A phenylalanine on a loop marks the binding site of this gammaproteobacterial lactoylglutathione lyase, forming a hydrophobic surface with side chains from nearby strands and a helix.

Target sequence: MSITKIHHINFLVKDLDQGIEQYKKLLGTRDFIVDALPGRGVKTARTRVGESWLVLIQPVDMSGIPGQHLEQHGEGFFLISYGVDDLATAAEQVIANGSEMTSAESRKGLENWQVWDITMEDTFGAQIQLCEERD

Starting minibinder, 63 residues: SNYSPEMKEFLKTPDAKVIKYILQQFAYKLRRELKKVDKNNEKEIARLKSQIKQVKSVLSIFY

Folding the sequences together gives this model.
């Protein structure tokens, strides 16, 4: 089971409204879906790019992973998430190829997205994630 | 790179090229910041170089 597309690409912003405006200037007028995710300490805004999503993330709980990344690296690229048909099978292939997942189990992302991150040491510092949409 | 046939076709689409464009614009911004940074600010230089390396690694999927 292989990666079939880019499912989403995530960028960190300090202020979500300003981030939306900046990305509209870059990409043209777009509708963004805005959600607060207090359990994850973030606000998000996402827009479709064909089959993919551009996701802007404003950390509000600075102690979480997105907040720590914003503090260490500033605004900008946070992660890329590759779409897969079967997340468990895809993770097994990653492990068989000599890499590790960051956790024992996958987790729920936005909406119906199930996600699982690859350990950054194995991606040469790039934050790479696998994503399966579930019913 | 061990891309599926579906991923190879996806990367040729106009929408995949928009994603490439977003990443390229961010990389250009980082490179300009690196040119302007105080040469004695070793921490900021290392931060910018790390971000550039990460973005370039992701951009390689388009080649």
């Amino acid at each position: 089971m292989s990666i079939t597309k880019i499912h989403h690409i995530n960028f960190l912003v300090k202020d979500l409204d300003q981030g939306i405006e900046q990305y509209k200037k870059l990409l043209g007028t777009r509708d963004f879906i805005v959600d607060a995710l207090p359990g994850r300490g973030v606000k998000t805004a996402r827009t479709r790019v064909g089959e993919s999503w551009l996701v802007l993330i404003q950390p509000v709980d600075m102690s979480g992973i997105p907040g720590q990344h914003l503090e260490q690296h500033g605004e900008g690229f946070f992660l890329i998430s590759y779409g897969v048909d079967d997340l468990a099978t895809a993770a097994e292939q990653v492990i068989a190829n000599g890499s590790e997942m960051t956790s024992a189990e996958s987790r729920k992302g936005l909406e119906n997205w199930q996600v699982w991150d690859i350990t950054m040491e194995d991606t040469f510092g790039a934050q790479i994630q696998l994503c399966e949409e579930r019913d | 790179s061990n891309y599926s046939p579906e991923m190879k076709e996806f990367l040729k689409t106009p929408d995949a090229k928009v994603i490439k464009y977003i990443l390229q614009q961010f990389a250009y911004k980082l490179r300009r910041e690196l040119k302007k940074v105080d040469k004695n600010n070793e921490k900021e230089i290392a931060r910018l170089k790390s971000q550039i390396k990460q973005v370039k690694s992701v951009l390689s999927i388009f080649y």

Helices 2 and 3 of the binder meet that phenylalanine, target F77, while helix 1 lies against the target's N-terminal segment. All structures and outcomes here are computed predictions, and real binding may differ. Each variant adds one mutation to the running best binder, initially the starting design.

## Variant 1: L23M

Binder L23, in helix 2, rests on target I9 and F77. Methionine here is expected to reduce affinity sharply. It keeps both contacts and adds target F11, so the cost may lie in ordering a more flexible chain.

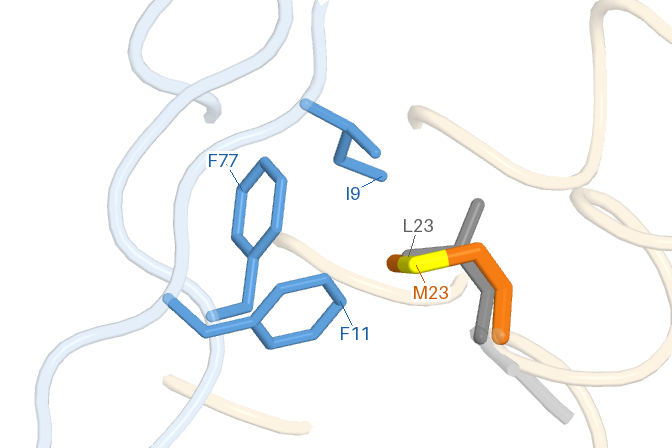
L23M with target I9, F11 and F77; the old side chain is gray, the new one orange and target residues blue. The close-ups each come from a single predicted structure, whose polar contacts are dashed; the text counts only contacts that most of the models share.

## Variant 2: Q25M

Q25M replaces a helix 2 glutamine lying against target L26. A large reduction in affinity is expected. The methionine finds no lasting partner and binder L23 loses target F77, suggesting that the added hydrophobicity goes unused.

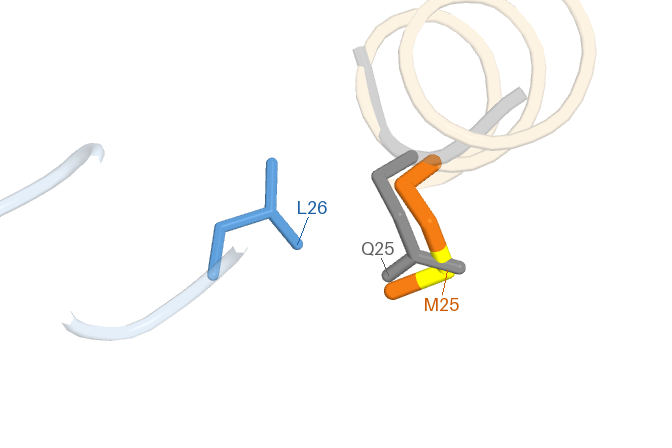
Q25M beside target L26.

## Variant 3: V58L

In helix 3, binder V58 touches target F77 and I80. Lengthening it to leucine is expected to reduce affinity greatly. Those contacts persist, but binder V55 leaves target F77 and binder Q51 loses its hydrogen bond to the target H73 backbone. The extra bulk probably displaces the helix.

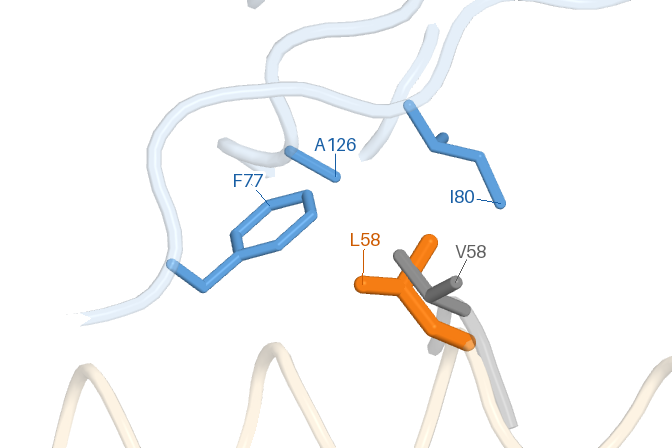
V58L with target F77, I80 and A126.

## Variant 4: F10M

F10M removes a helix 1 ring that covers target K5 and I6. Predicted affinity falls steeply. Methionine additionally reaches target Y82, but binder S4 loses its hydrogen bond to target I3, and binder E6 and M7 leave target T4. The ring may keep this region aligned.

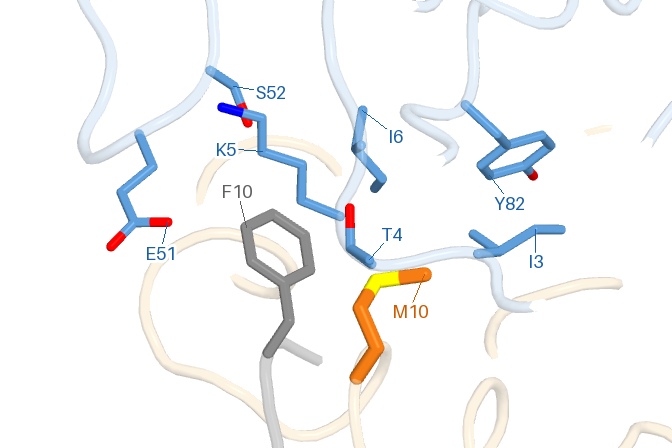
F10M with target K5, I6 and Y82.

## Variant 5: V58M

V58M puts a long, unbranched chain where valine meets target F77 and I80. This is expected to reduce affinity severely. The binder can no longer be placed reliably; as with leucine, limited room is a plausible cause.

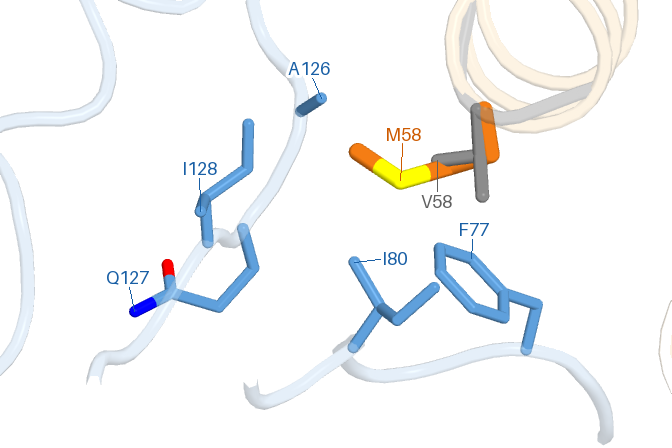
V58M near target F77, I80 and I128.

## Variant 6: V18Y

Binder V18, in helix 2, contacts target V49. With tyrosine, affinity is expected to drop substantially. It retains that contact and hydrogen-bonds to the target L27 backbone, but binder D15, L23 and Q51 lose packing against target V49, I9 and H73, respectively. Accommodating the ring seems to cost more than the bond returns.

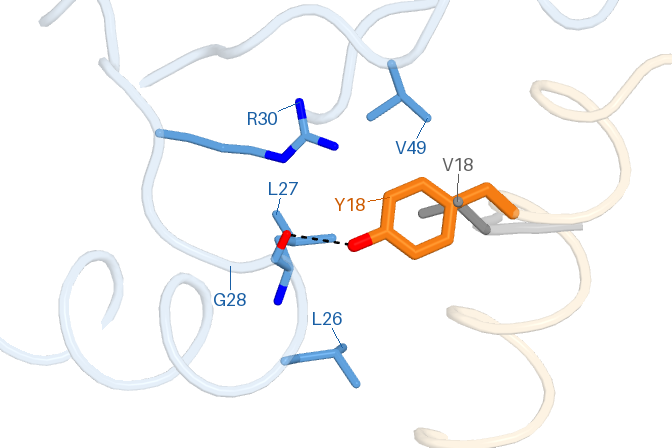
V18Y with target L27 and V49.

## Variant 7: F10Q

F10Q substitutes a polar amide for the ring on target K5 and I6. The expected result is much lower affinity. Glutamine touches target I3 and K5 but not I6, and the binder again loses its hydrogen bond to I3 and packing on T4, probably for want of the ring's support.

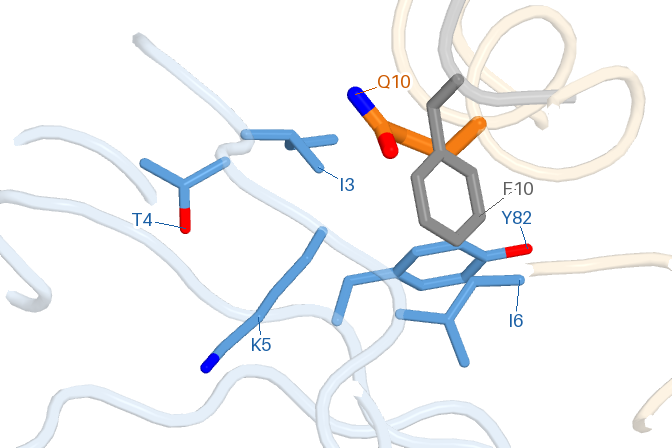
F10Q near target I3, K5 and I6, with the old binder overlaid on the new pose.

## Variant 8: F10I

F10I places a branched hydrophobe at the same contact with target K5 and I6. It too is expected to reduce affinity markedly. Isoleucine settles on target I3, T4 and K5, with the same neighboring losses. Hydrophobicity alone apparently cannot replace the aromatic shape.

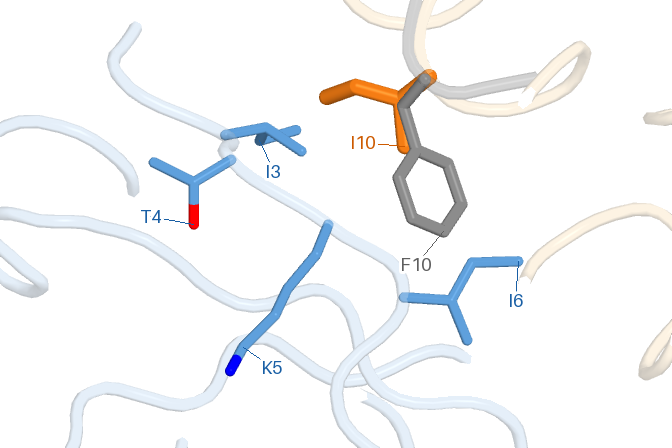
F10I near target I3 to I6, with the old binder overlaid on the new pose.

## Variant 9: S4L

Binder S4, in the loop before helix 1, hydrogen-bonds to the target I3 backbone. Leucine is expected to reduce affinity considerably. It contacts target I3, Q93 and V94 in a shifted pose, and binder M7 leaves target T4 and K5. The small hydroxyl probably helps position this end.

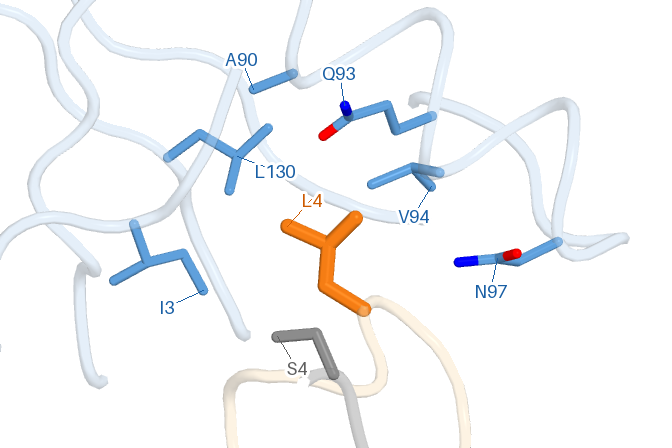
S4L near target I3, Q93 and V94, with the old binder overlaid on the new pose.

## Variant 10: L23D

L23D introduces a carboxylate where leucine touches target I9 and F77. Expected affinity drops heavily. No dependable binding arrangement emerges, consistent with the cost of burying a charge among nonpolar side chains.

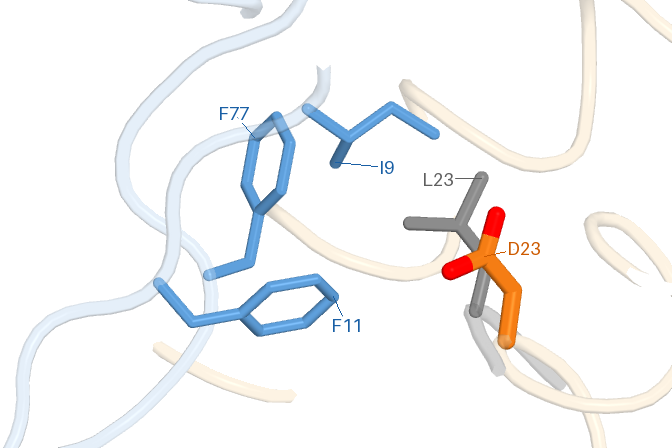
L23D with target I9, F11 and F77.

## Variant 11: I22M

Binder I22, in helix 2, sits against target F11 and L27. Mutation to methionine is expected to reduce affinity strongly. The new chain keeps these partners and adds target Y23, L26 and L54, so contacts do not explain the result. Isoleucine's compact, branched shape may matter.

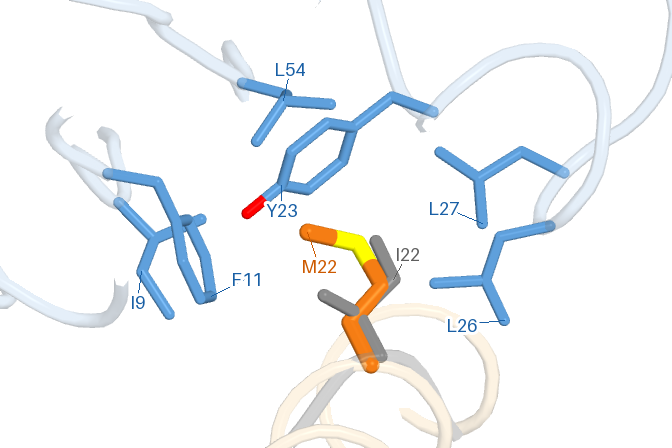
I22M among target F11, Y23, L26, L27 and L54.

## Variant 12: F26N

F26N exchanges a helix 2 ring, touching target F11, G76 and F77, for a small amide. The mutation is expected to enhance affinity, and this variant becomes the running best. Asparagine keeps target F11 and hydrogen-bonds to target Y23, while binder I22 gains target Y23, L26 and L54. A smaller polar residue probably satisfies the tyrosine hydroxyl and lets the helix settle closer.

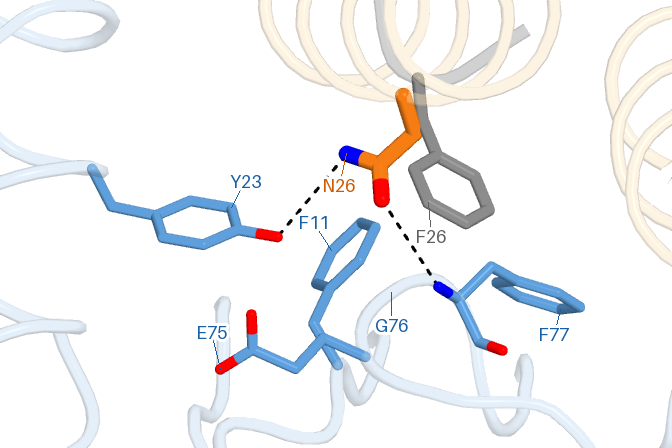
F26N with target F11, Y23, G76 and F77.

## Variant 13: I61P

With F26N carried forward, binder I61 in helix 3 only grazes target I6, I80 and Y82. Proline here is expected to reduce affinity greatly. It keeps just a faint contact with Y82, and binder F10 loses target K5. Lacking a backbone NH, proline may distort the helix end.

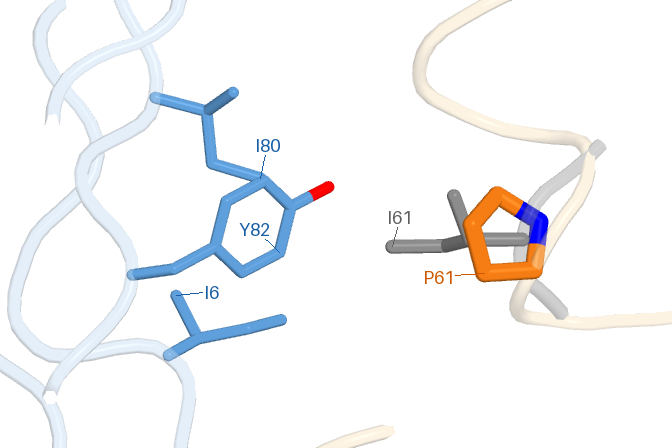
I61P with target I6, I80 and Y82.

## Variant 14: Q54F

Binder Q54, in helix 3, brushes target H69 and the loop from T123 to A126. Phenylalanine brings a large predicted reduction in affinity. The ring engages target F77, A126 and I128, but binder I19 loses target I9 and binder R47 loses target Q72, suggesting that local bulk unsettles the wider interface.

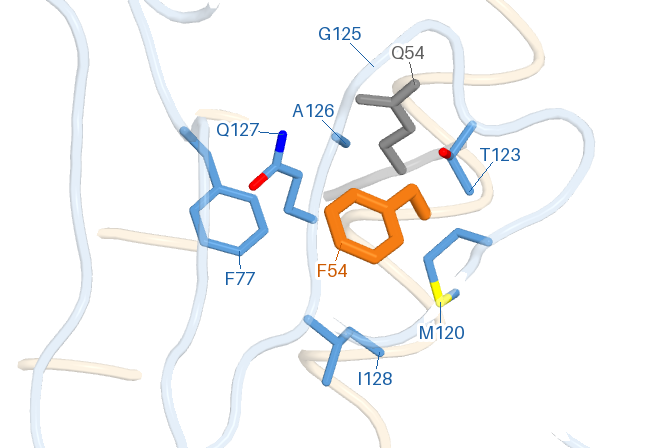
Q54F with target F77, A126 and I128.

## Variant 15: I22F

I22F enlarges the residue now enclosed by target F11, Y23, L26, L27 and L54. Affinity is expected to fall sharply. The binder's placement becomes uncertain, perhaps because this pocket fits isoleucine too closely to accept a ring.

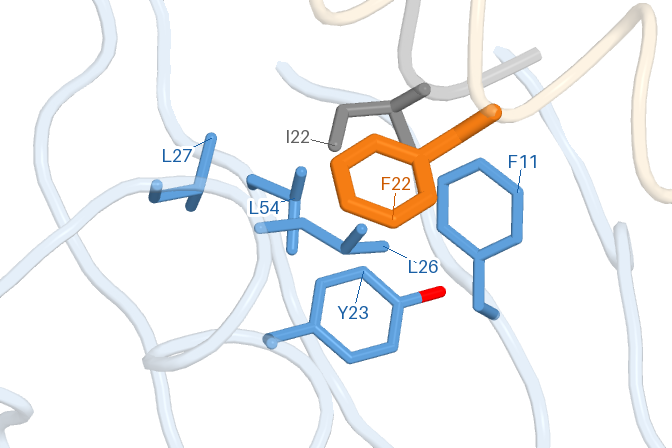
I22F among target F11, Y23, L26, L27 and L54.

## Variant 16: Q54Y

Q54Y sets a phenol where glutamine skims target H69 and the T123 to A126 loop. It is expected to reduce affinity substantially. Tyrosine lies on target F77, G125 and A126, while binder E6 and F10 lose target T4 and K5, respectively. Again, a ring here seems to disturb distant packing.

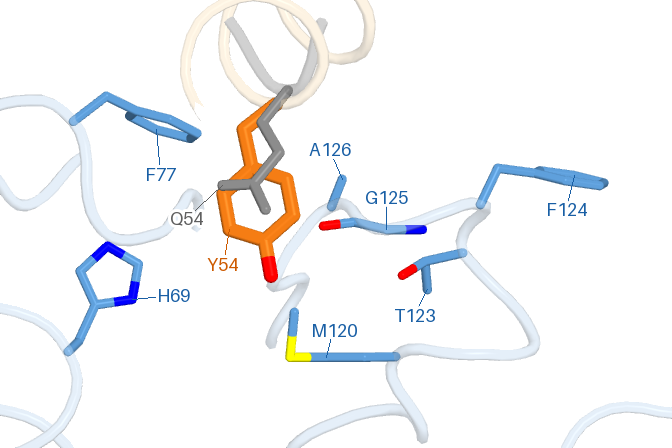
Q54Y with target F77, G125 and A126.

## Variant 17: L23F

Binder L23 now contacts target I9, F11 and F77. Phenylalanine is expected to leave affinity about unchanged, and is not retained. It keeps the same partners, while binder I22 trades target Y23, L26 and L54 for I9. This position appears to tolerate a rigid hydrophobe, at least alongside F26N.

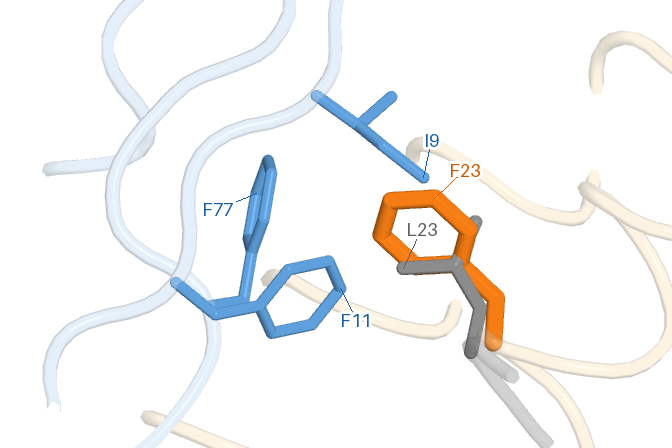
L23F with target I9, F11 and F77.

## Variant 18: D15F

Binder D15, early in helix 2, lies against target V49 and G50. Replacing it with phenylalanine is expected to reduce affinity drastically. No trustworthy pose is available to explain this, though the ring may crowd the target, and aspartate often stabilizes a helix's first turn.

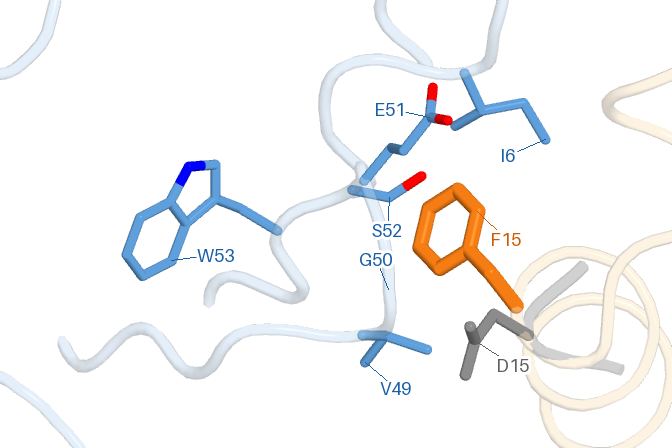
D15F near target V49, G50 and E51, with the variant overlaid on the earlier design's pose.

## Variant 19: Q51H

Binder Q51, in helix 3, touches and hydrogen-bonds to target H73. Histidine is expected to enhance affinity and is kept. It hydrogen-bonds to the backbone of target H73 and F77 and rests on H73 and G76. Binder N26 also gains target G76, and binder S57 bonds to the target T123 backbone. The rigid imidazole, able to donate and accept hydrogen bonds, probably bridges the loop better than glutamine.

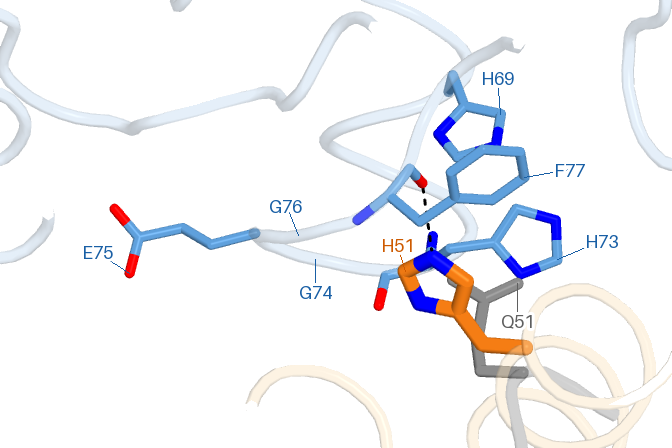
Q51H with target H73, G76 and F77.

## The resulting design

The overall best combines F26N and Q51H. Its interface is confidently predicted, and its expected affinity exceeds that of the starting design.

Final sequence: SNYSPEMKEFLKTPDAKVIKYILQQNAYKLRRELKKVDKNNEKEIARLKSHIKQVKSVLSIFY

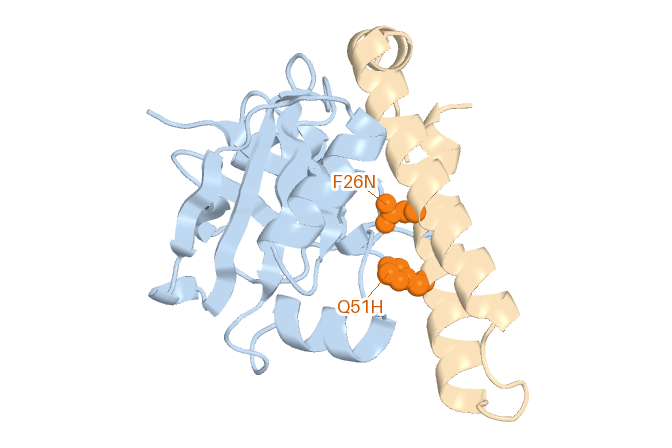
The final complex, with the target pale blue, the binder pale orange and side chains differing from the start as orange spheres.

The predictions favor a closely fitted hydrophobic core: isoleucine at binder position 22 against target F11 and L27, leucine or phenylalanine at 23 against target I9 and F77, and compact valine at 58 against target F77 and I80. Along the target's N-terminal segment, they favor the ring of binder F10 and the hydrogen bond of binder S4. Beside the core, they prefer polar side chains with defined partners: asparagine at 26 for target Y23, and histidine at 51 for the backbone of target H73 and F77.

They disfavor methionine at binder positions 22, 23 and 25, aspartate at 23, longer chains at 58, proline at 61, and aromatic rings at 15, 18, 22 and 54. On this modelled surface, extra hydrophobic contact is a poor guide to improvement; the gains accompany new hydrogen bonds that leave the core packing in place.